User: The target is a Ribonucleases P/MRP subunit Pop8-like domain-containing protein from Arctia plantaginis: MSSQYYYLDIETSTELNALTVRRSIEVAAKSIFGECGAAELNVDVLRSEGRRALLRVHEEKLRKLWAALTLAASELRVLKHSPSLQALI

The starting binder is a nanobody: EVQLVESGGGVVQPGGSLRLSCAASGSISDDNVMAWYRQAPGKQRELVALIIDDEPYGSADSVKGRFTISRVNAKDTVYLQMNSLRPEDTALYYCYMFEFGRYGPEQYWGQGTLVTVSS

The two are predicted to dock like this:
Amino acid sequence: MSSQYYYLDIETSTELNALTVRRSIEVAAKSIFGECGAAELNVDVLRSEGRRALLRVHEEKLRKLWAALTLAASELRVLKHSPSLQALI
Amino acid sequence: EVQLVESGGGVVQPGGSLRLSCAASGSISDDNVMAWYRQAPGKQRELVALIIDDEPYGSADSVKGRFTISRVNAKDTVYLQMNSLRPEDTALYYCYMFEFGRYGPEQYWGQGTLVTVSS
């Protein structure tokens, strides 16, 4: 069973550290999917520097993560995504 | 490239029901998310309901148990069934879609359909 990661390049509205980015994602996901649904996303915050953050999520959860960010996380904006981390850096 | 057209709005008495429709046309990919938003006068636009693939999610506490989003097999039409309507549900209801793109989501908005709940 194949499992591929996707990486998301995120812009933040202010300078946020990785903990705050993670908390924003959790709040947004819980508001849409509930606590169980949010926990299933398993999002990693790989880097947070300045007003940019890099996220990692499994392919099958990408659409839910992206929906949560776009619809409920006004301080976070998806700039691009890729199955290749190298394509984002 | 994608056009969204809402319909089904109108005037209804408190306790009544309406079904809103959103038809999407153009080059629509299977990798999309559709949602309903509403905006009442003097208030911020709020997410009402969301559907990813065929899995619906209700997100606004004020409409839980009363509003249901659904999508037909054609995947280019989404419905919002609104039951037990209240005057505070009066708003302009927008259909929204985003599609996954290489450089962020491609987002589309409809022009809106007005729902008035009058006593």

Where do they meet?

Reply: The site includes the target's helical residues I32, F33, R63, K64, W66, A67, T70 and L71, plus strand residues K80 and H81. The binder's CDR2 lies against target I32 and F33, its CDR3 against W66, and its framework against L71. Binder D31 and D53 form salt bridges with target R63.

Numbering is sequential along each chain, not an antibody scheme. Every structure here is predicted, and every binding outcome is inferred from those predictions rather than measured.

User: With P105A and Q107H, does the binder hold the target more firmly?

Reply: Yes, more firmly, by prediction. In CDR3, P105 rests on target W66 and V78, whereas alanine only grazes W66. Position 107 skims target T70 either way. Binder F98 trades target W66 for L71, which binder Y37 loses. Removing the rigid proline may let the loop resettle, but neither change can be credited alone. This variant becomes the reference, the design that further changes build on and are compared with.

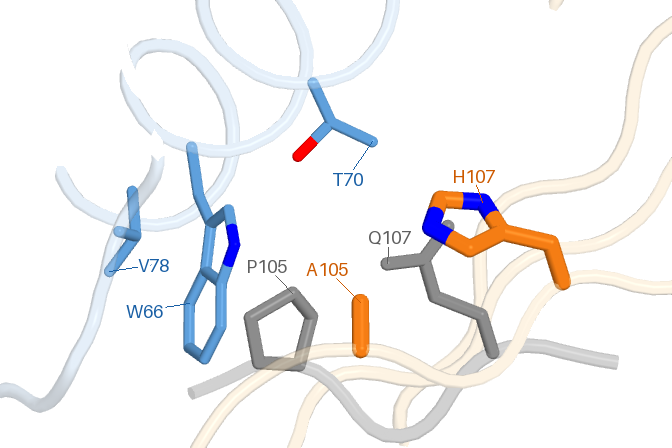
P105A and Q107H near target W66, T70 and V78, with old side chains gray, new ones orange and target residues blue. Here and below, any dashes link polar atoms that lie close in one sampled model; a bond that most other predictions lack is treated as absent in the text.

User: Would I52E with G101N hurt the binder's grip?

Reply: Yes, predicted binding weakens greatly. In the reference, binder I52 sits against target F33 and K64, and binder G101 brushes target W66 and H81. The variant cannot be placed reliably on the target. A charge beside F33 could be costly, as could a side chain at 101, but the effects cannot be separated.

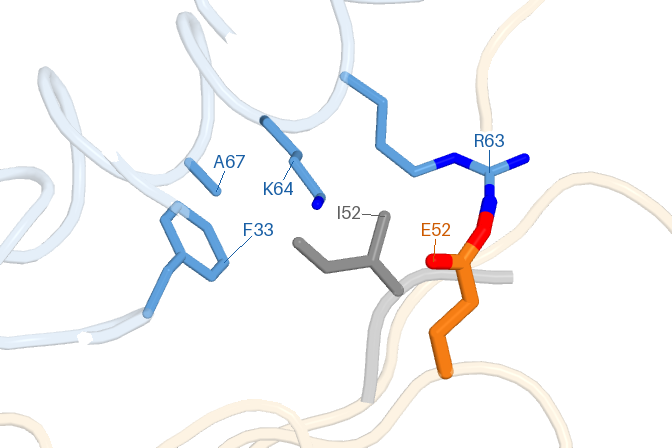
I52E with target F33, R63, K64 and A67.

User: Can I order G58D without worrying about losing binding?

Reply: Yes, binding is expected to hold steady. Either residue at this CDR2 position just reaches target I32. Elsewhere, binder G101 gains a backbone hydrogen bond to target H81 and some packing appears, while binder E55 loses its salt bridge to target K64. These shifts may cancel, and the change is not kept.

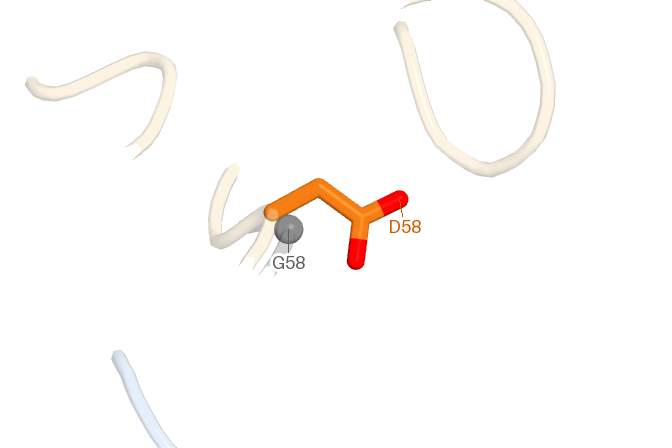
G58D, with no target residue close enough to draw.

User: Is the variant with D31A and F100Y a weaker or stronger partner?

Reply: Weaker, the prediction suggests. Alanine cannot make D31's salt bridge from CDR1 to target R63, and tyrosine adds a hydroxyl to a CDR3 ring that lies on target R63 and W66. No dependable pose emerges, so either change could be responsible. The reference stands.

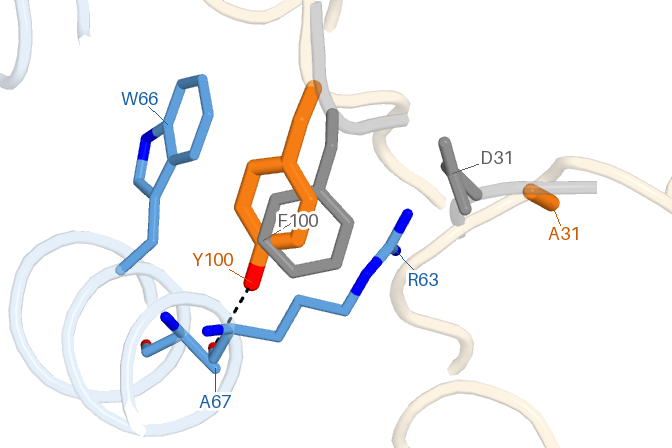
D31A and F100Y with target R63, W66 and A67.

User: With G58A, does the binder become less sticky?

Reply: No, it is modelled as about equally sticky. Alanine, like glycine, hardly meets target I32. Binder Y37 gains a hydrogen bond to the target's L71 backbone and binder L47 reaches I32, without evident benefit. Glycine stays.

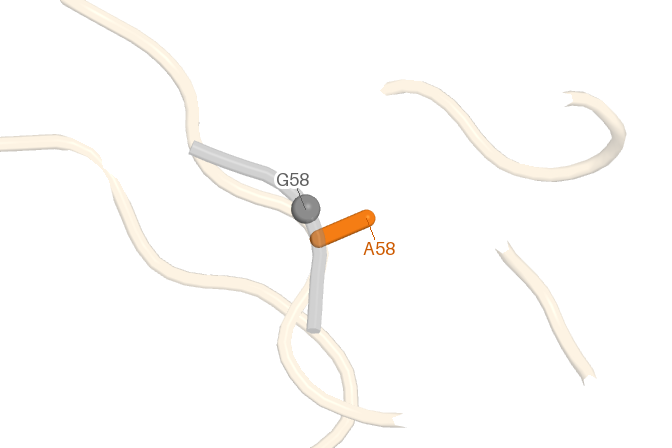
G58A, with no target residue near enough to show.

User: Would D31N with L50Y give a firmer hold?

Reply: Yes, a firmer hold is predicted. In CDR2, L50 contacts only target I32, while Y50 spans I32 and L71 and hydrogen-bonds to the I32 backbone. Binder N31 still leans on target R63, without the salt bridge. Elsewhere the binder gains contacts with target A67 and L71 and loses contacts with K64. Tyrosine's reach and hydroxyl are a plausible cause, though not isolated. Both changes enter the reference.

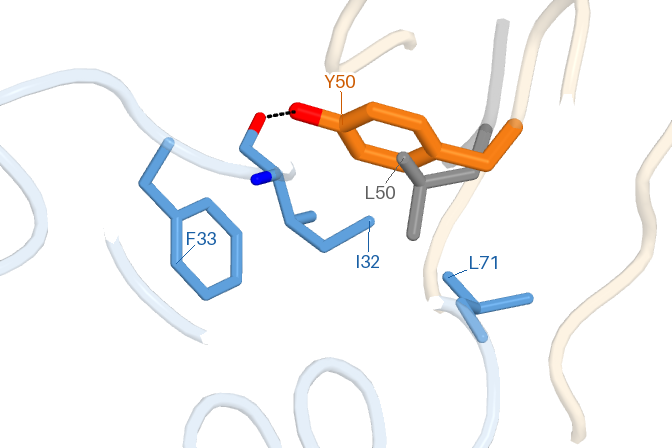
L50Y with target I32, F33 and L71.

User: Would H107W hurt the grip?

Reply: Yes, computed binding falls sharply. Binder H107 lightly touches target T70, and tryptophan lightly touches target V78 instead. Such faint contacts do not explain the drop, though the bulk may disturb CDR3. Histidine stays.

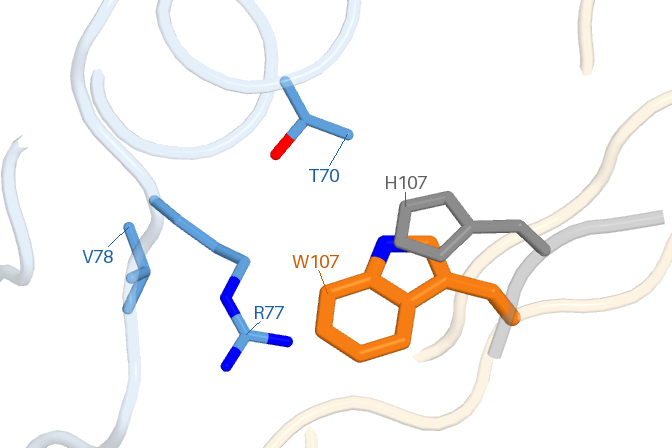
H107W with target T70, R77 and V78.

User: Can I order Y103H without losing binding?

Reply: Yes, predicted binding holds steady. In CDR3, Y103 lies against target K80, while the smaller histidine only skims L79 and K80. That packing therefore seems dispensable. The reference is unchanged.

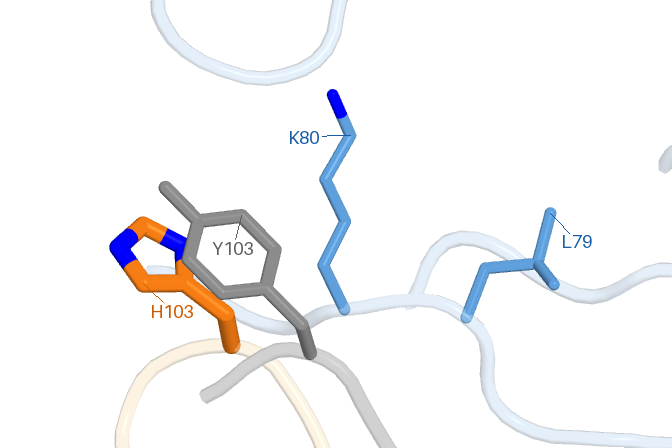
Y103H with target L79 and K80.

User: Does F100I make a weaker or stronger partner?

Reply: Stronger, as modelled. Isoleucine keeps the ring's contacts with target R63 and W66 and adds L62. Binder Y103 gains a backbone-to-backbone hydrogen bond with target H81. Binder V33 shifts from target L71 to R63, binder Y96 gains target T70, and binder Y37 loses its bond to L71. A compact, branched side chain may let CDR3 settle against the target's strand. F100I joins the reference.

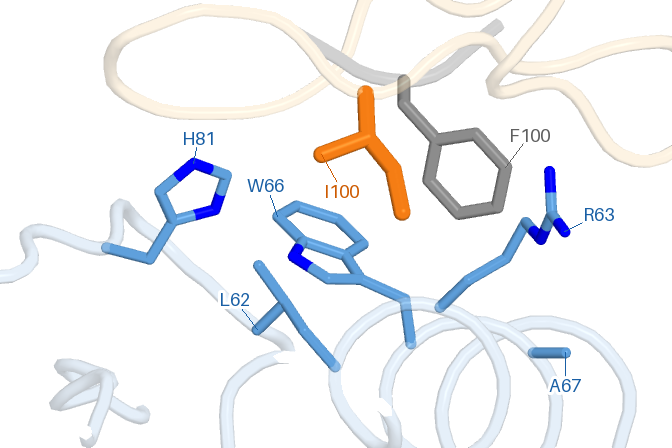
F100I with target L62, R63, W66, A67 and H81.

User: Does I52V leave the binder less sticky?

Reply: No, it is predicted to be stickier. Valine retains isoleucine's contacts with target F33 and A67 and adds R63. Being one carbon smaller but still hydrophobic, it may let CDR2 sit closer. The change is carried forward.

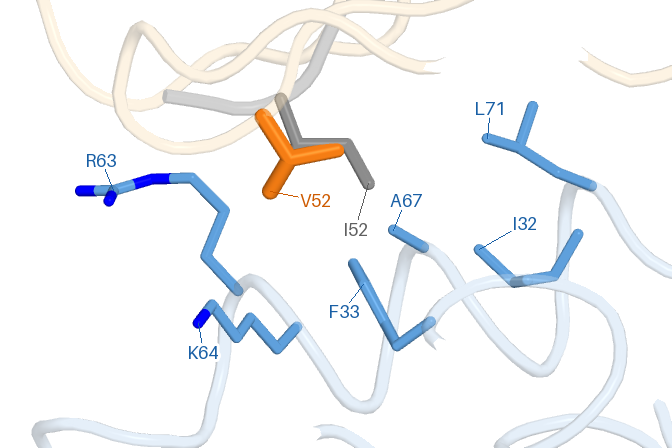
I52V with target I32, F33, R63, K64, A67 and L71.

User: With D53W, would the binder hold on more firmly?

Reply: No, far less firmly, by prediction. This CDR2 aspartate forms a salt bridge with target R63, which tryptophan replaces with packing on R63 and A67. Binder V33 and V52 also lose contact with R63. Added hydrophobic surface apparently cannot repay the lost charge pair and disturbed neighbors. D53 stays.

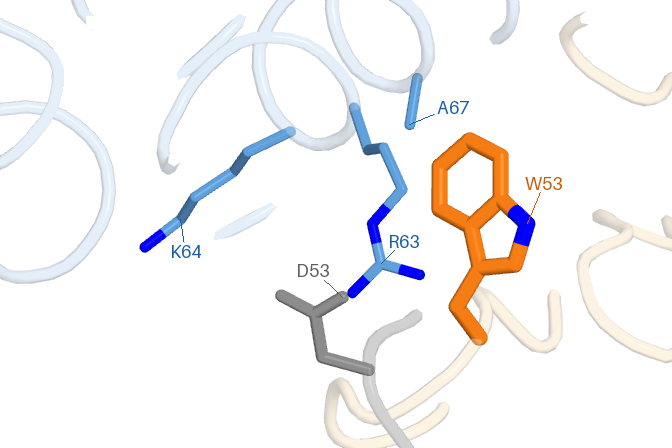
D53W with target R63, K64 and A67.

User: Would G58N hurt the grip?

Reply: No, the expected grip is about the same. Neither glycine nor asparagine makes lasting contact with the target here, consistent with the other changes at 58. It is not adopted.

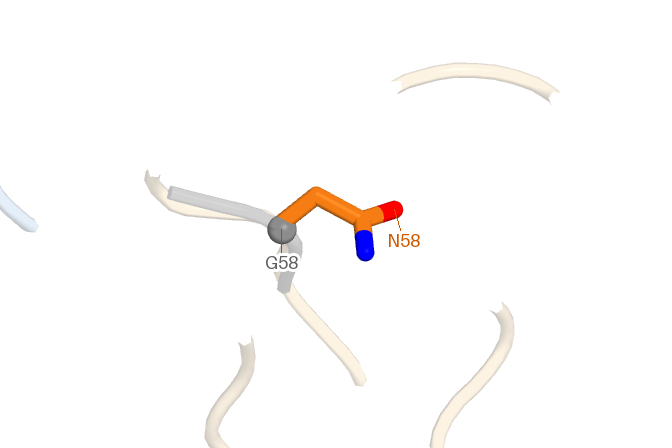
G58N, with no target residue within drawing range.

User: Can I order R102E without risking binding?

Reply: Yes, computed binding stays level. Both residues hydrogen-bond to target H81 through the CDR3 backbone, which probably explains why reversing the side chain's charge matters so little. The reference keeps arginine.

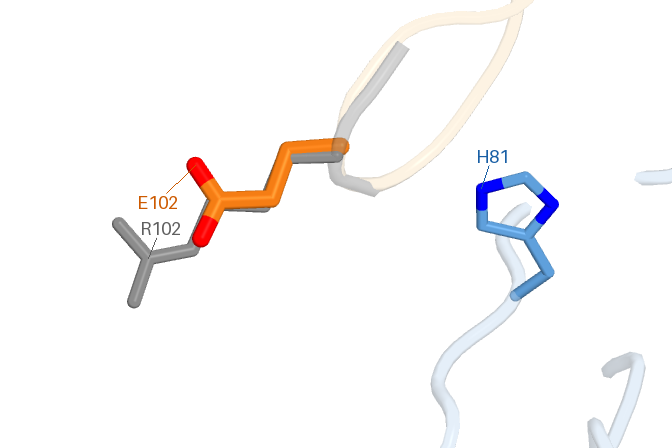
R102E with target H81.

User: Is the F98L variant a weaker or stronger partner?

Reply: Apparently neither, in the prediction. In CDR3, F98 covers target W66, A67 and T70, while leucine keeps only W66. Hydrophobic contact with W66 may be enough here. F98 remains.

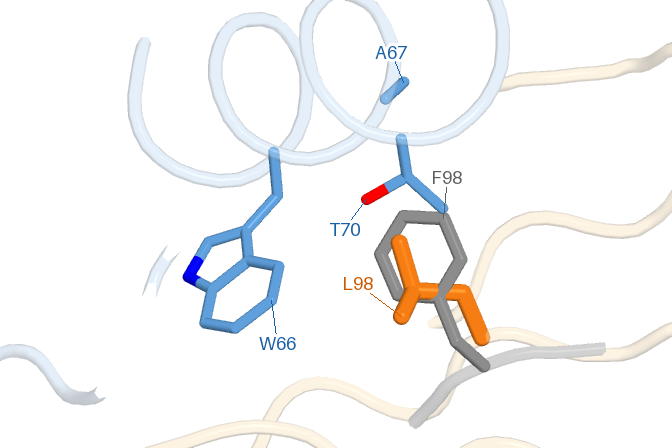
F98L with target W66, A67 and T70.

User: Does E106D make the binder less sticky?

Reply: No, modelled stickiness is much the same. This shortens a CDR3 side chain while preserving its charge, and neither version consistently meets the target. The reference stands.

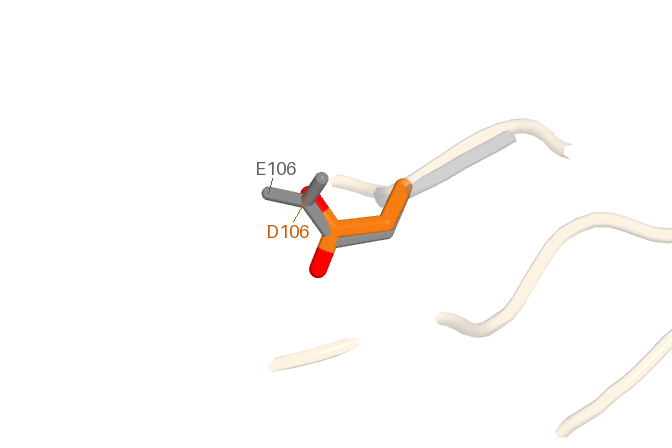
E106D, with no target residue close enough to show.

User: Would N32R with D54G give a firmer hold?

Reply: No, the predicted hold is weaker. Binder position 32, in CDR1, grazes target R63 before and after, and position 54, in CDR2, has no stable contact. Binder V52 gains target K64, so the contacts do not explain the loss. Both changes make the binder more positive, which may be unfavorable near target R63 and K64. Neither is kept.

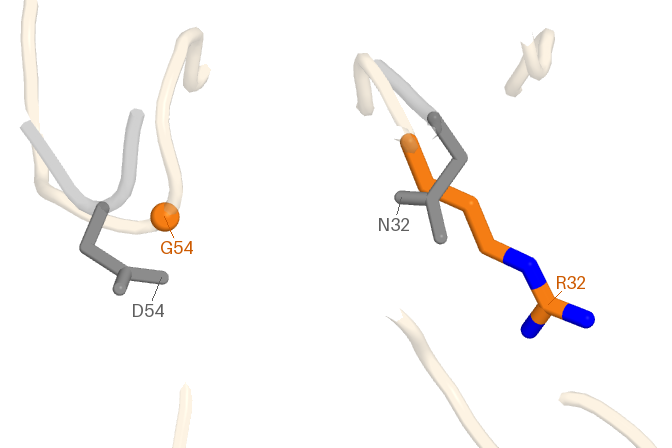
N32R and D54G, with no target residue near enough to draw.

User: Would V52W hurt the grip?

Reply: Yes, it is predicted to weaken binding greatly. Tryptophan still meets target F33 and A67 but exchanges R63 for K64. Binder V33 loses target A67, and binder Y57 loses target F33. The large ring probably wedges its neighbors away. Valine stays.

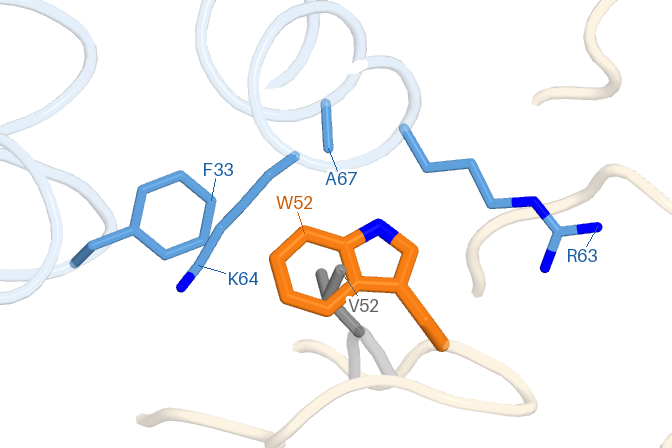
V52W with target F33, R63, K64 and A67.

User: Can I order G104Y without losing binding?

Reply: Yes, binding is expected to stay about level. This CDR3 glycine brushes target W66 and H81, whereas tyrosine rests on K80. Binder Y103 also gains target K80 and S82. Extra packing at this edge seems to add little, and the change is not kept.

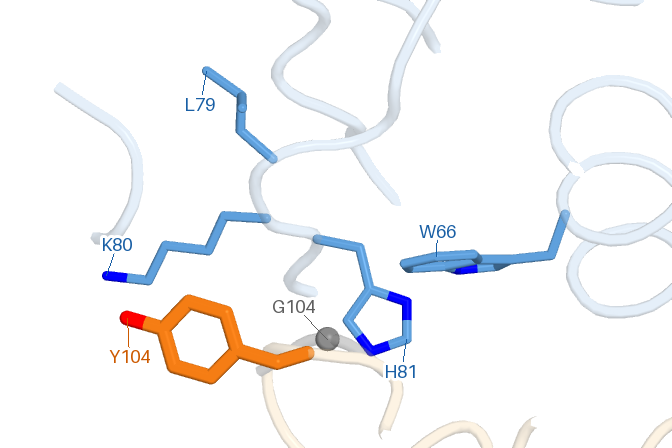
G104Y with target W66, L79, K80 and H81.

User: Which design is best overall?

Reply: The one carrying D31N, L50Y, I52V, F100I, P105A and Q107H: EVQLVESGGGVVQPGGSLRLSCAASGSISDNNVMAWYRQAPGKQRELVAYIVDDEPYGSADSVKGRFTISRVNAKDTVYLQMNSLRPEDTALYYCYMFEIGRYGAEHYWGQGTLVTVSS

It is predicted to bind far better than the start, with a confidently modelled interface.

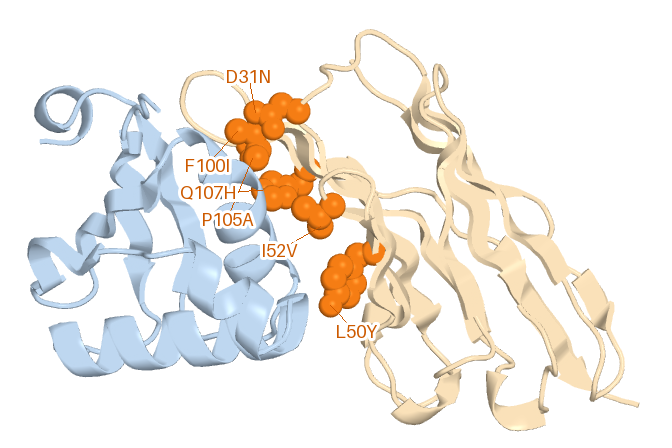
The final complex, with the target pale blue, the binder pale orange and side chains that differ from the start as orange spheres.

User: What does this target want from a binder?

Reply: The predictions favor compact hydrophobic side chains against its helices: valine at binder 52 for target F33, R63 and A67, and isoleucine at binder 100 for target R63 and W66. Phenylalanine or leucine serves at 98. They favor aspartate at 53, paired with target R63. Tyrosine at 50 appears to suit target I32 and L71, though its gain comes together with N31, just as A105 and H107 are favored as a pair. Binder residues 101 to 103 hold target H81 through their backbone, and the side chains tried at 58, 102, 103, 104 and 106 matter little.

The predictions argue against tryptophan at 52, 53 or 107. Less certainly, because the evidence comes from paired changes, they also discourage a charge at 52, D31A combined with F100Y, and a more positive binder surface near target R63.